# Side-chain requirements at a nanobody interface with a PAAR domain

The surface covered by the nanobody was a patch of short strands and loops on a PAAR domain-containing protein from Pseudomonadota. It presented an acidic glutamate, the rings of a histidine and a phenylalanine, and a serine-cysteine-glycine segment whose small residues left the backbone accessible. All structures and binding effects described here were predicted computationally, and none was measured.

Target sequence: MLNNNVIVKGDITSHGGEVLEGCDDIQVEGIPVALIGHRVSCPRCEGTFLIEAGGATLQVNGRPVALEGMHTSCGAQLLARKKSLNARS

Starting nanobody: QVQLVESGGGLVQAGGSLRLSCAASRRISSFHAMAWFRQAPGKEREFVAKIFIDDGYTTYGDSVKGRFTISRDKGKNTVYLQMDSLKPEDTAVYYCAASEKGGDLNLAEAYDYWGQGTQVTVSS

Co-folded model of the target and the binder:
Amino acid sequence: MLNNNVIVKGDITSHGGEVLEGCDDIQVEGIPVALIGHRVSCPRCEGTFLIEAGGATLQVNGRPVALEGMHTSCGAQLLARKKSLNARS
Amino acid sequence: QVQLVESGGGLVQAGGSLRLSCAASRRISSFHAMAWFRQAPGKEREFVAKIFIDDGYTTYGDSVKGRFTISRDKGKNTVYLQMDSLKPEDTAVYYCAASEKGGDLNLAEAYDYWGQGTQVTVSS
Repeated sequence: MLNNNVIVKGDITSHGGEVLEGCDDIQVEGIPVALIGHRVSCPRCEGTFLIEAGGATLQVNGRPVALEGMHTSCGAQLLARKKSLNARS
Repeated sequence: QVQLVESGGGLVQAGGSLRLSCAASRRISSFHAMAWFRQAPGKEREFVAKIFIDDGYTTYGDSVKGRFTISRDKGKNTVYLQMDSLKPEDTAVYYCAASEKGGDLNLAEAYDYWGQGTQVTVSS
């Protein structure tokens, strides 16, 4: 998934949810980057769900970073609101 | 009224392969996701794999990742589980499940419809 935007805390999902967590160890423009396993709210599915593996090779402490288009455990897709944040080299 | 019917279970030697099928009595395009769970004697039901019907996105439990493949055929109203490199610890009853509305699809409680199960036994 080369060119996919990096997901950060506060990014939204296709279900209207919001990424609730990020890793303080890596930030983009001061915003913590989300990782696999971080929590995401979902108003459609009425709960909190987890970011699932997609294919990112960039890792923080052995956990892959979340990229735009990855899914949560309820099936929502992650959307990057800041298109300047991507995993392009 | 939805019926899910599993088939393809049986006895197989370790290292072998099986392909399970789950035929639905309703068009699977009407579901959000379908999944396989398994239950070994004396253990709780375990998530194996799921597929989101619309876009085909799949995920797997850690114990089967890289060995099992879930797929669907919308035209045949069927979901499959290809099981390769089977181990004795894969011995279980395998259940097909379907969800219309979602929830945490790694958990059995998110699934509205269940099959009766098919036995898979892997001998050493």

Residues are numbered sequentially along each chain, not by an antibody scheme. Target residues are labelled as such, and all others belong to the nanobody.

In the starting model, CDR2 supplied a salt bridge from K50 to target E52 and a hydrogen bond from D55 to target H71. F52 rested against target G75, while Y57 lay against target H71 and hydrogen-bonded to the backbone of target A53. In CDR3, D104 leaned on target F49, L105 met target S73 and C74, and N106 hydrogen-bonded to target E52. Each variant was made from, and compared with, the best design so far, termed the template.

## The CDR loops around target F49, E52 and G75

The first variant combined H32F, D104R and N106G, and its predicted binding was weaker. In the template, H32 of CDR1 only grazed target C74 and G75, whereas D104 and N106 engaged target F49 and E52, respectively. The variant could not be placed reliably, leaving its contacts unknown. Glycine cannot replace the hydrogen-bonding amide of asparagine, which offered one explanation, although the three effects were inseparable.

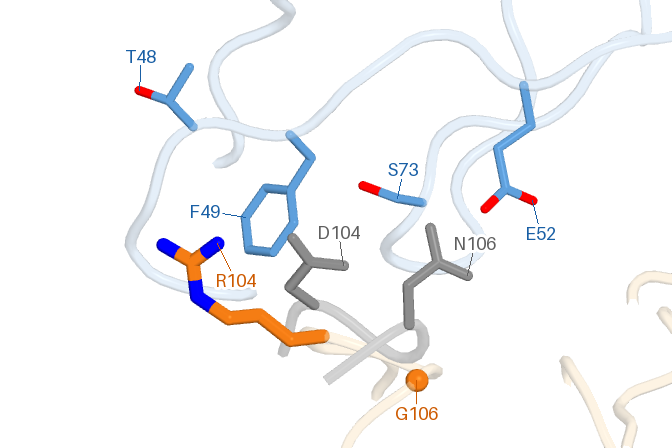
D104R and N106G near target F49 and E52, with old side chains in gray, new ones in orange and target residues in blue. These views use one predicted model apiece and draw its polar contacts as dashes; the text counts only contacts that most of the models share.

F52S with D55T left predicted binding about the same, and the template was retained. These CDR2 substitutions removed the ring over target G75 and the carboxylate bonded to target H71. No dependable arrangement emerged for the smaller hydroxyl side chains, so the contacts did not explain this tolerance.

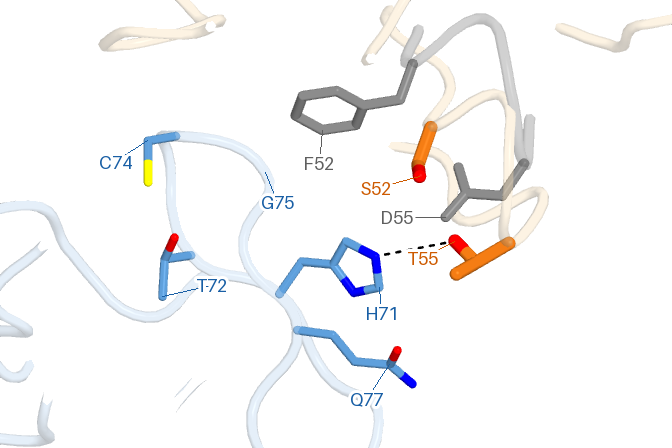
F52S and D55T beside target H71, G75 and Q77.

G103A, alone in CDR3, was predicted to impair binding. The glycine had made only glancing contact with target C45, F49, S73 and C74, and the position of the alanine was uncertain. There may have been little room for a side chain, or the loop may have needed a backbone conformation that glycine adopts most easily.

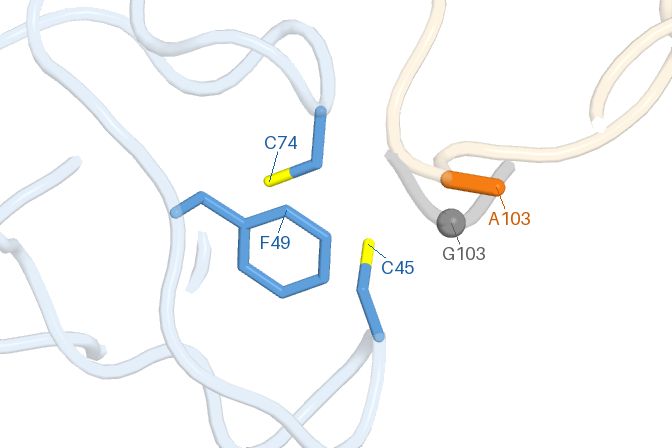
G103A with target C45, F49 and C74.

Pairing K50E with L105K gave weaker predicted binding. K50 had formed the salt bridge to target E52, while L105 had lain against target C74 and shared a backbone-to-backbone hydrogen bond with target S73. Although the new complex was unresolved, a glutamate facing target E52 would probably be repelled, and lysine brought a charge to a nonpolar contact. Either could have contributed.

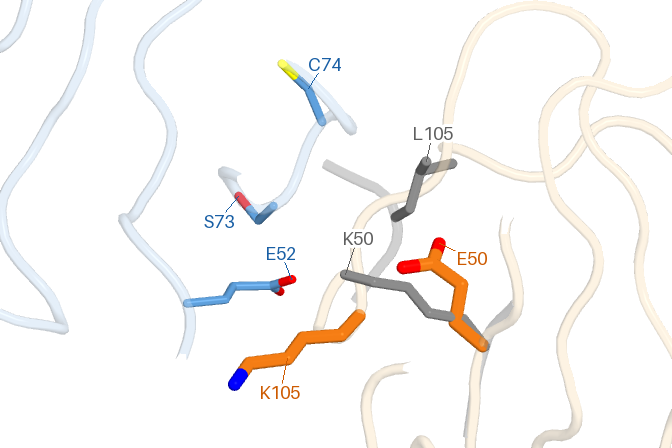
K50E and L105K near target E52, S73 and C74, with the variant overlaid on the template's pose.

The single CDR2 substitution Y57R also weakened predicted binding. Tyrosine had offered both a flat face to target H71 and a hydrogen bond to the backbone of target A53. Arginine, for which no trustworthy contacts were obtained, was perhaps too flexible and too polar to stand in for the ring.

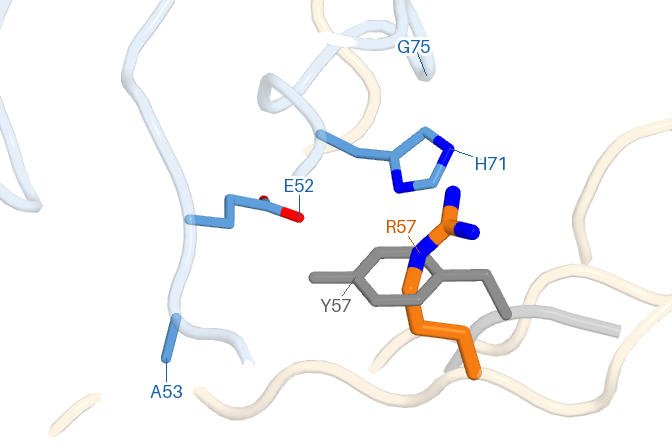
Y57R among target E52, A53, H71 and G75.

With D104E and N106E in CDR3, predicted binding was again weaker. The former lengthened the side chain resting on target F49, and the latter turned a hydrogen-bond partner of target E52 into another acid. Charge repulsion was a plausible cause, but neither a reliable structure nor a single substitution confirmed it.

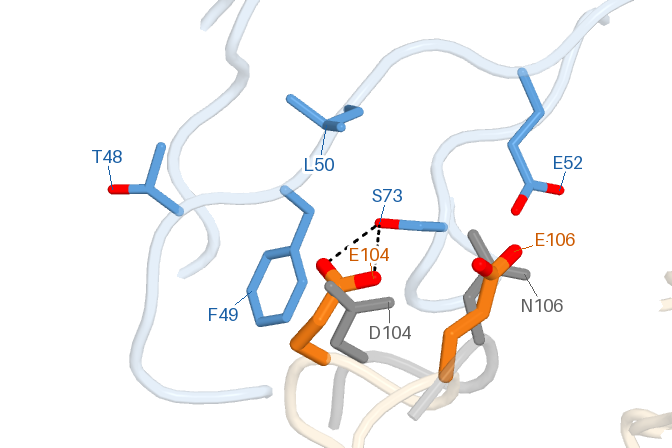
D104E and N106E alongside target F49, E52 and S73.

Y57R together with G103F was predicted to impair binding. The variant, whose placement remained doubtful, gave up the ring against target H71 and added a bulky one where glycine had skirted target C45 and F49. The result agreed with the earlier single substitutions at both positions, without showing how much each mattered.

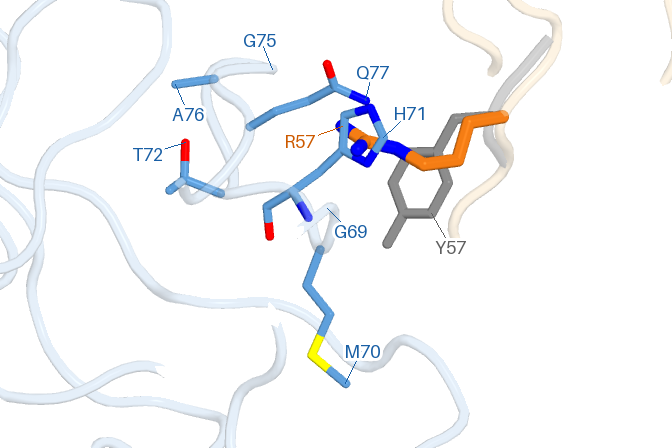
Y57R near target H71, G75 and Q77, with the variant superimposed on the template's pose.

## CDR2 and its neighbours along target E52 and H71 to G75

F52V, Y57F and T59N were introduced together in CDR2, and predicted binding was stronger. V52 only brushed target G75, where phenylalanine had sat firmly. F57 stayed against target H71 but, lacking a hydroxyl, lost the bond to target A53. In exchange, N59 hydrogen-bonded to target E52, which threonine had scarcely reached, and K50 gained a bond to the backbone of target S73. The new polar contacts may have outweighed the losses, although no substitution could be credited individually. This variant became the template.

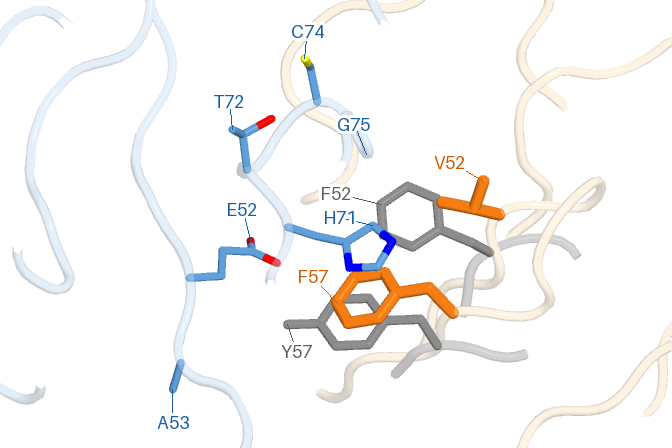
F52V and Y57F with target E52, A53, H71 and G75.

On this background, K50T with L105M made predicted binding much weaker. Threonine is neutral and probably too short to reproduce the links from K50 to target E52 and S73. Methionine preserved hydrophobic character at the position facing target C74, but changed its shape. In the absence of a credible bound model, loss of the salt bridge was a likely but unproven explanation.

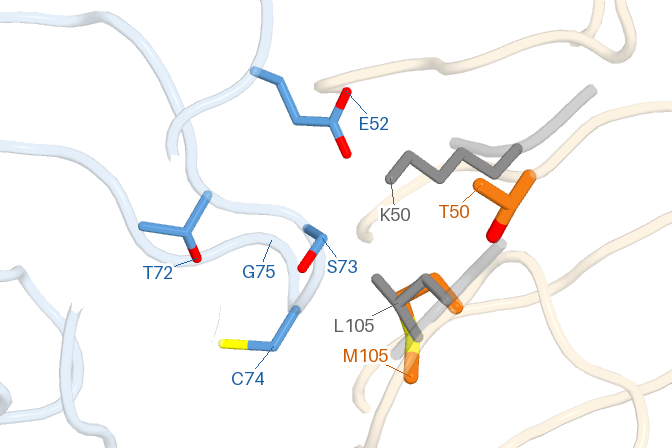
K50T and L105M beside target E52, S73 and C74.

A variant carrying D55T, K101Y and N106L was predicted to impair binding severely. D55 and N106 had hydrogen-bonded to target H71 and E52, respectively, while K101 lay at the fringe, near target R44 and C45. The new contacts could not be assigned. Because D55T had been tolerated in another combination, suspicion fell on the CDR3 substitutions, particularly a leucine unable to bond with the target carboxylate.

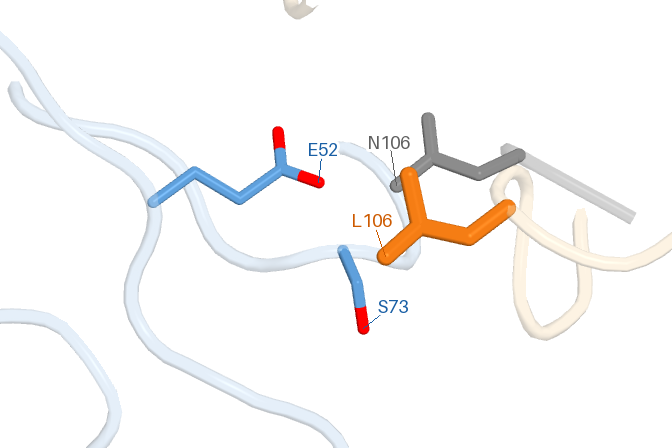
N106L next to target E52 and S73.

Combining H32F, V52Y and F57Y produced far weaker predicted binding. In this template, H32 hydrogen-bonded to the backbone of target C74 and rested on target G75, with V52 lightly touching that glycine and F57 against target H71. Phenylalanine lacks the polar nitrogens of histidine, and larger rings at positions 32 and 52 might have crowded the same spot. The variant's geometry was too uncertain to test either idea.

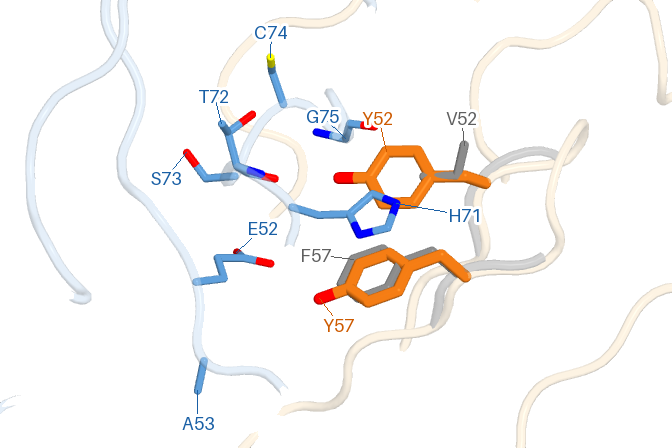
V52Y and F57Y near target E52, H71 and G75, with the variant laid over the template's pose.

Predicted binding was also much weaker with H32N, K50Y and F57Q. These altered the histidine bonded to target C74, removed the charge paired with target E52 and took away the ring beside target H71. No convincing complex was obtained, and the decline may have reflected several losses at once.

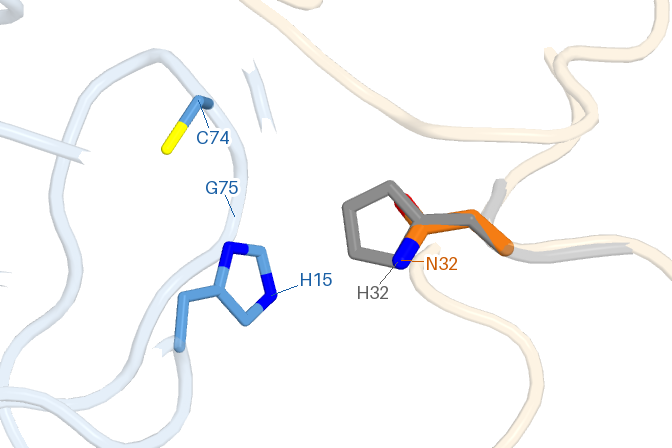
H32N with target H15, C74 and G75, the variant being overlaid on the template's pose.

## CDR3 against target F49, S73 and C74

G103D alone was predicted to impair binding greatly. The glycine had again lain just within reach of target C45, F49, S73 and C74, whereas the aspartate could not be located with confidence. Since even the small, neutral alanine had been unfavorable, restricted space or backbone geometry seemed a better explanation than charge alone.

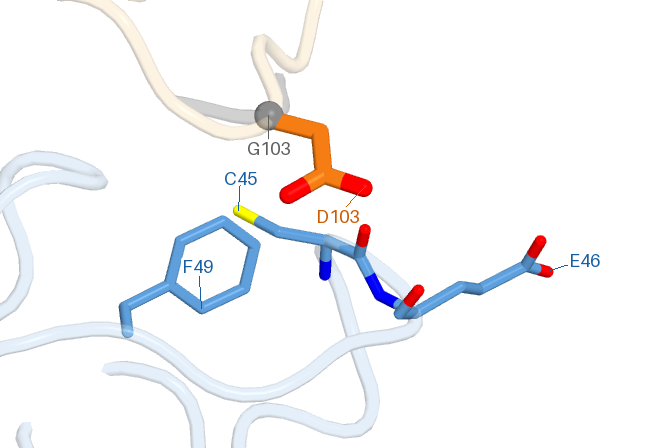
G103D near target C45, E46 and F49, with the variant superimposed on the template's pose.

F57Q and L105F together led to much weaker predicted binding. Glutamine removed the aromatic surface facing target H71, while phenylalanine enlarged the residue against target C74. A rigid ring there might have displaced the backbone hydrogen bond to target S73, but the variant yielded no firm structure and the two effects were not separated.

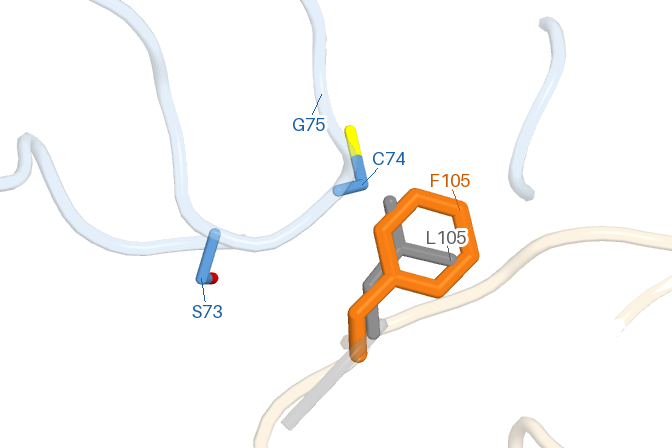
L105F beside target S73, C74 and G75.

## The surface around target H71

V52L with N59G was predicted to improve binding. Leucine settled against target H71 and G75, whereas the shorter valine had only skimmed the latter. G59 gave up the hydrogen bond to target E52 and made no persistent contact, so that bond was evidently dispensable here. Fuller hydrophobic packing was the visible gain, although glycine might also have helped by freeing space or relaxing the backbone. Both substitutions passed into the new template.

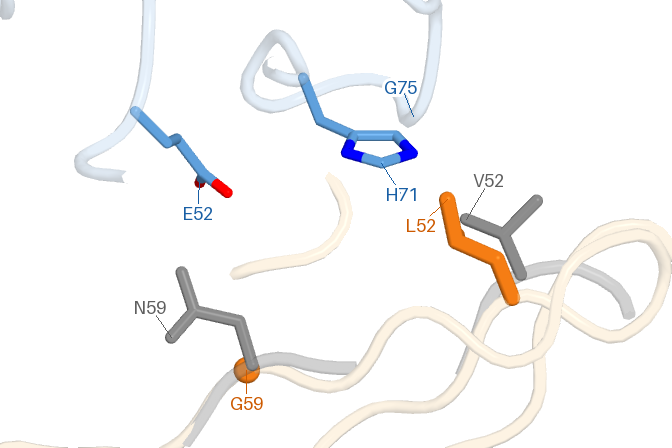
V52L and N59G with target E52, H71 and G75.

F57Y, made on its own, strengthened predicted binding further and was carried forward. The ring remained against target H71, and the tyrosine added a hydrogen bond to target E52, a different partner from the target A53 backbone used at the start. Because the hydroxyl was the only chemical difference, this bond was the probable source of the gain. The result also suggested that the earlier decline with H32F, V52Y and F57Y had arisen at position 32 or 52, although the templates differed.

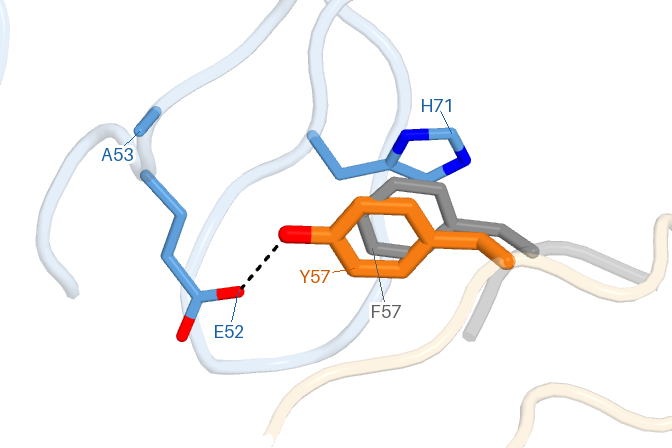
F57Y among target E52, A53 and H71.

The combination of L52S, D55F and L105I made predicted binding far weaker. In the template, L52 covered target G75, D55 hydrogen-bonded to target H71 and Q77, and L105 held its contacts with target S73 and C74. Serine offered less nonpolar surface, phenylalanine could not make the aspartate's bonds, and isoleucine moved a branch closer to the bonded backbone. With no secure placement of the variant, any of these could have been responsible.

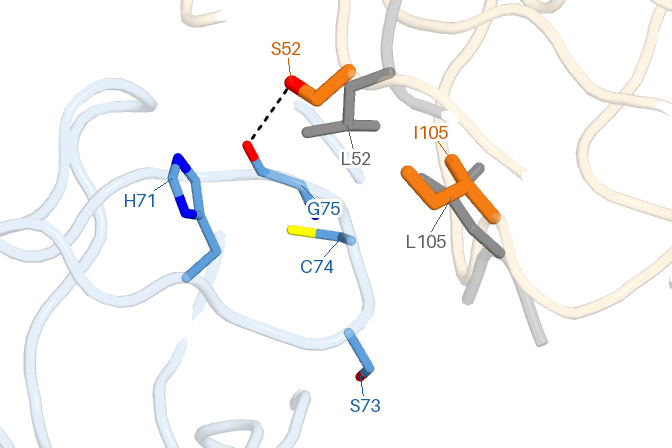
L52S and L105I near target H71, S73, C74 and G75.

## The interface as a whole

The best design was the template produced by the single F57Y substitution.

Final nanobody: QVQLVESGGGLVQAGGSLRLSCAASRRISSFHAMAWFRQAPGKEREFVAKILIDDGYTGYGDSVKGRFTISRDKGKNTVYLQMDSLKPEDTAVYYCAASEKGGDLNLAEAYDYWGQGTQVTVSS

Its predicted binding was far stronger than that of the starting nanobody, and its interface was modelled with moderate confidence. Because position 57 had returned to tyrosine, the net differences were only F52L and T59G.

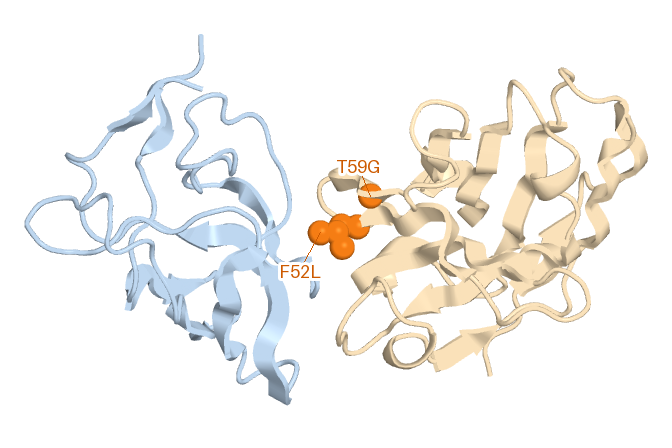
The final complex, with the target in pale blue, the nanobody in pale orange and side chains that differ from the start as orange spheres.

The predictions favored a binder that surrounded target E52 with complementary groups: a positive lysine at position 50, a tyrosine hydroxyl at 57 and a neutral amide at 106. Around target H71, they favored the ring of that same tyrosine and retained an aspartate at 55, which also reached target Q77. The exposed stretch from target S73 to G75 was best matched by histidine at 32 and medium-sized, nonpolar leucines at 52 and 105. D104 supplied the contact with target F49, glycine was preferred at 103, and position 59 needed no side chain.

The clearest changes to avoid, each tested alone, were a side chain at 103 and arginine at 57. On the less direct evidence of combined substitutions, the predictions also disfavored removing the charge at 50, placing acidic or purely nonpolar side chains at 106 opposite target E52, and replacing H32 or L105 where they met the target backbone.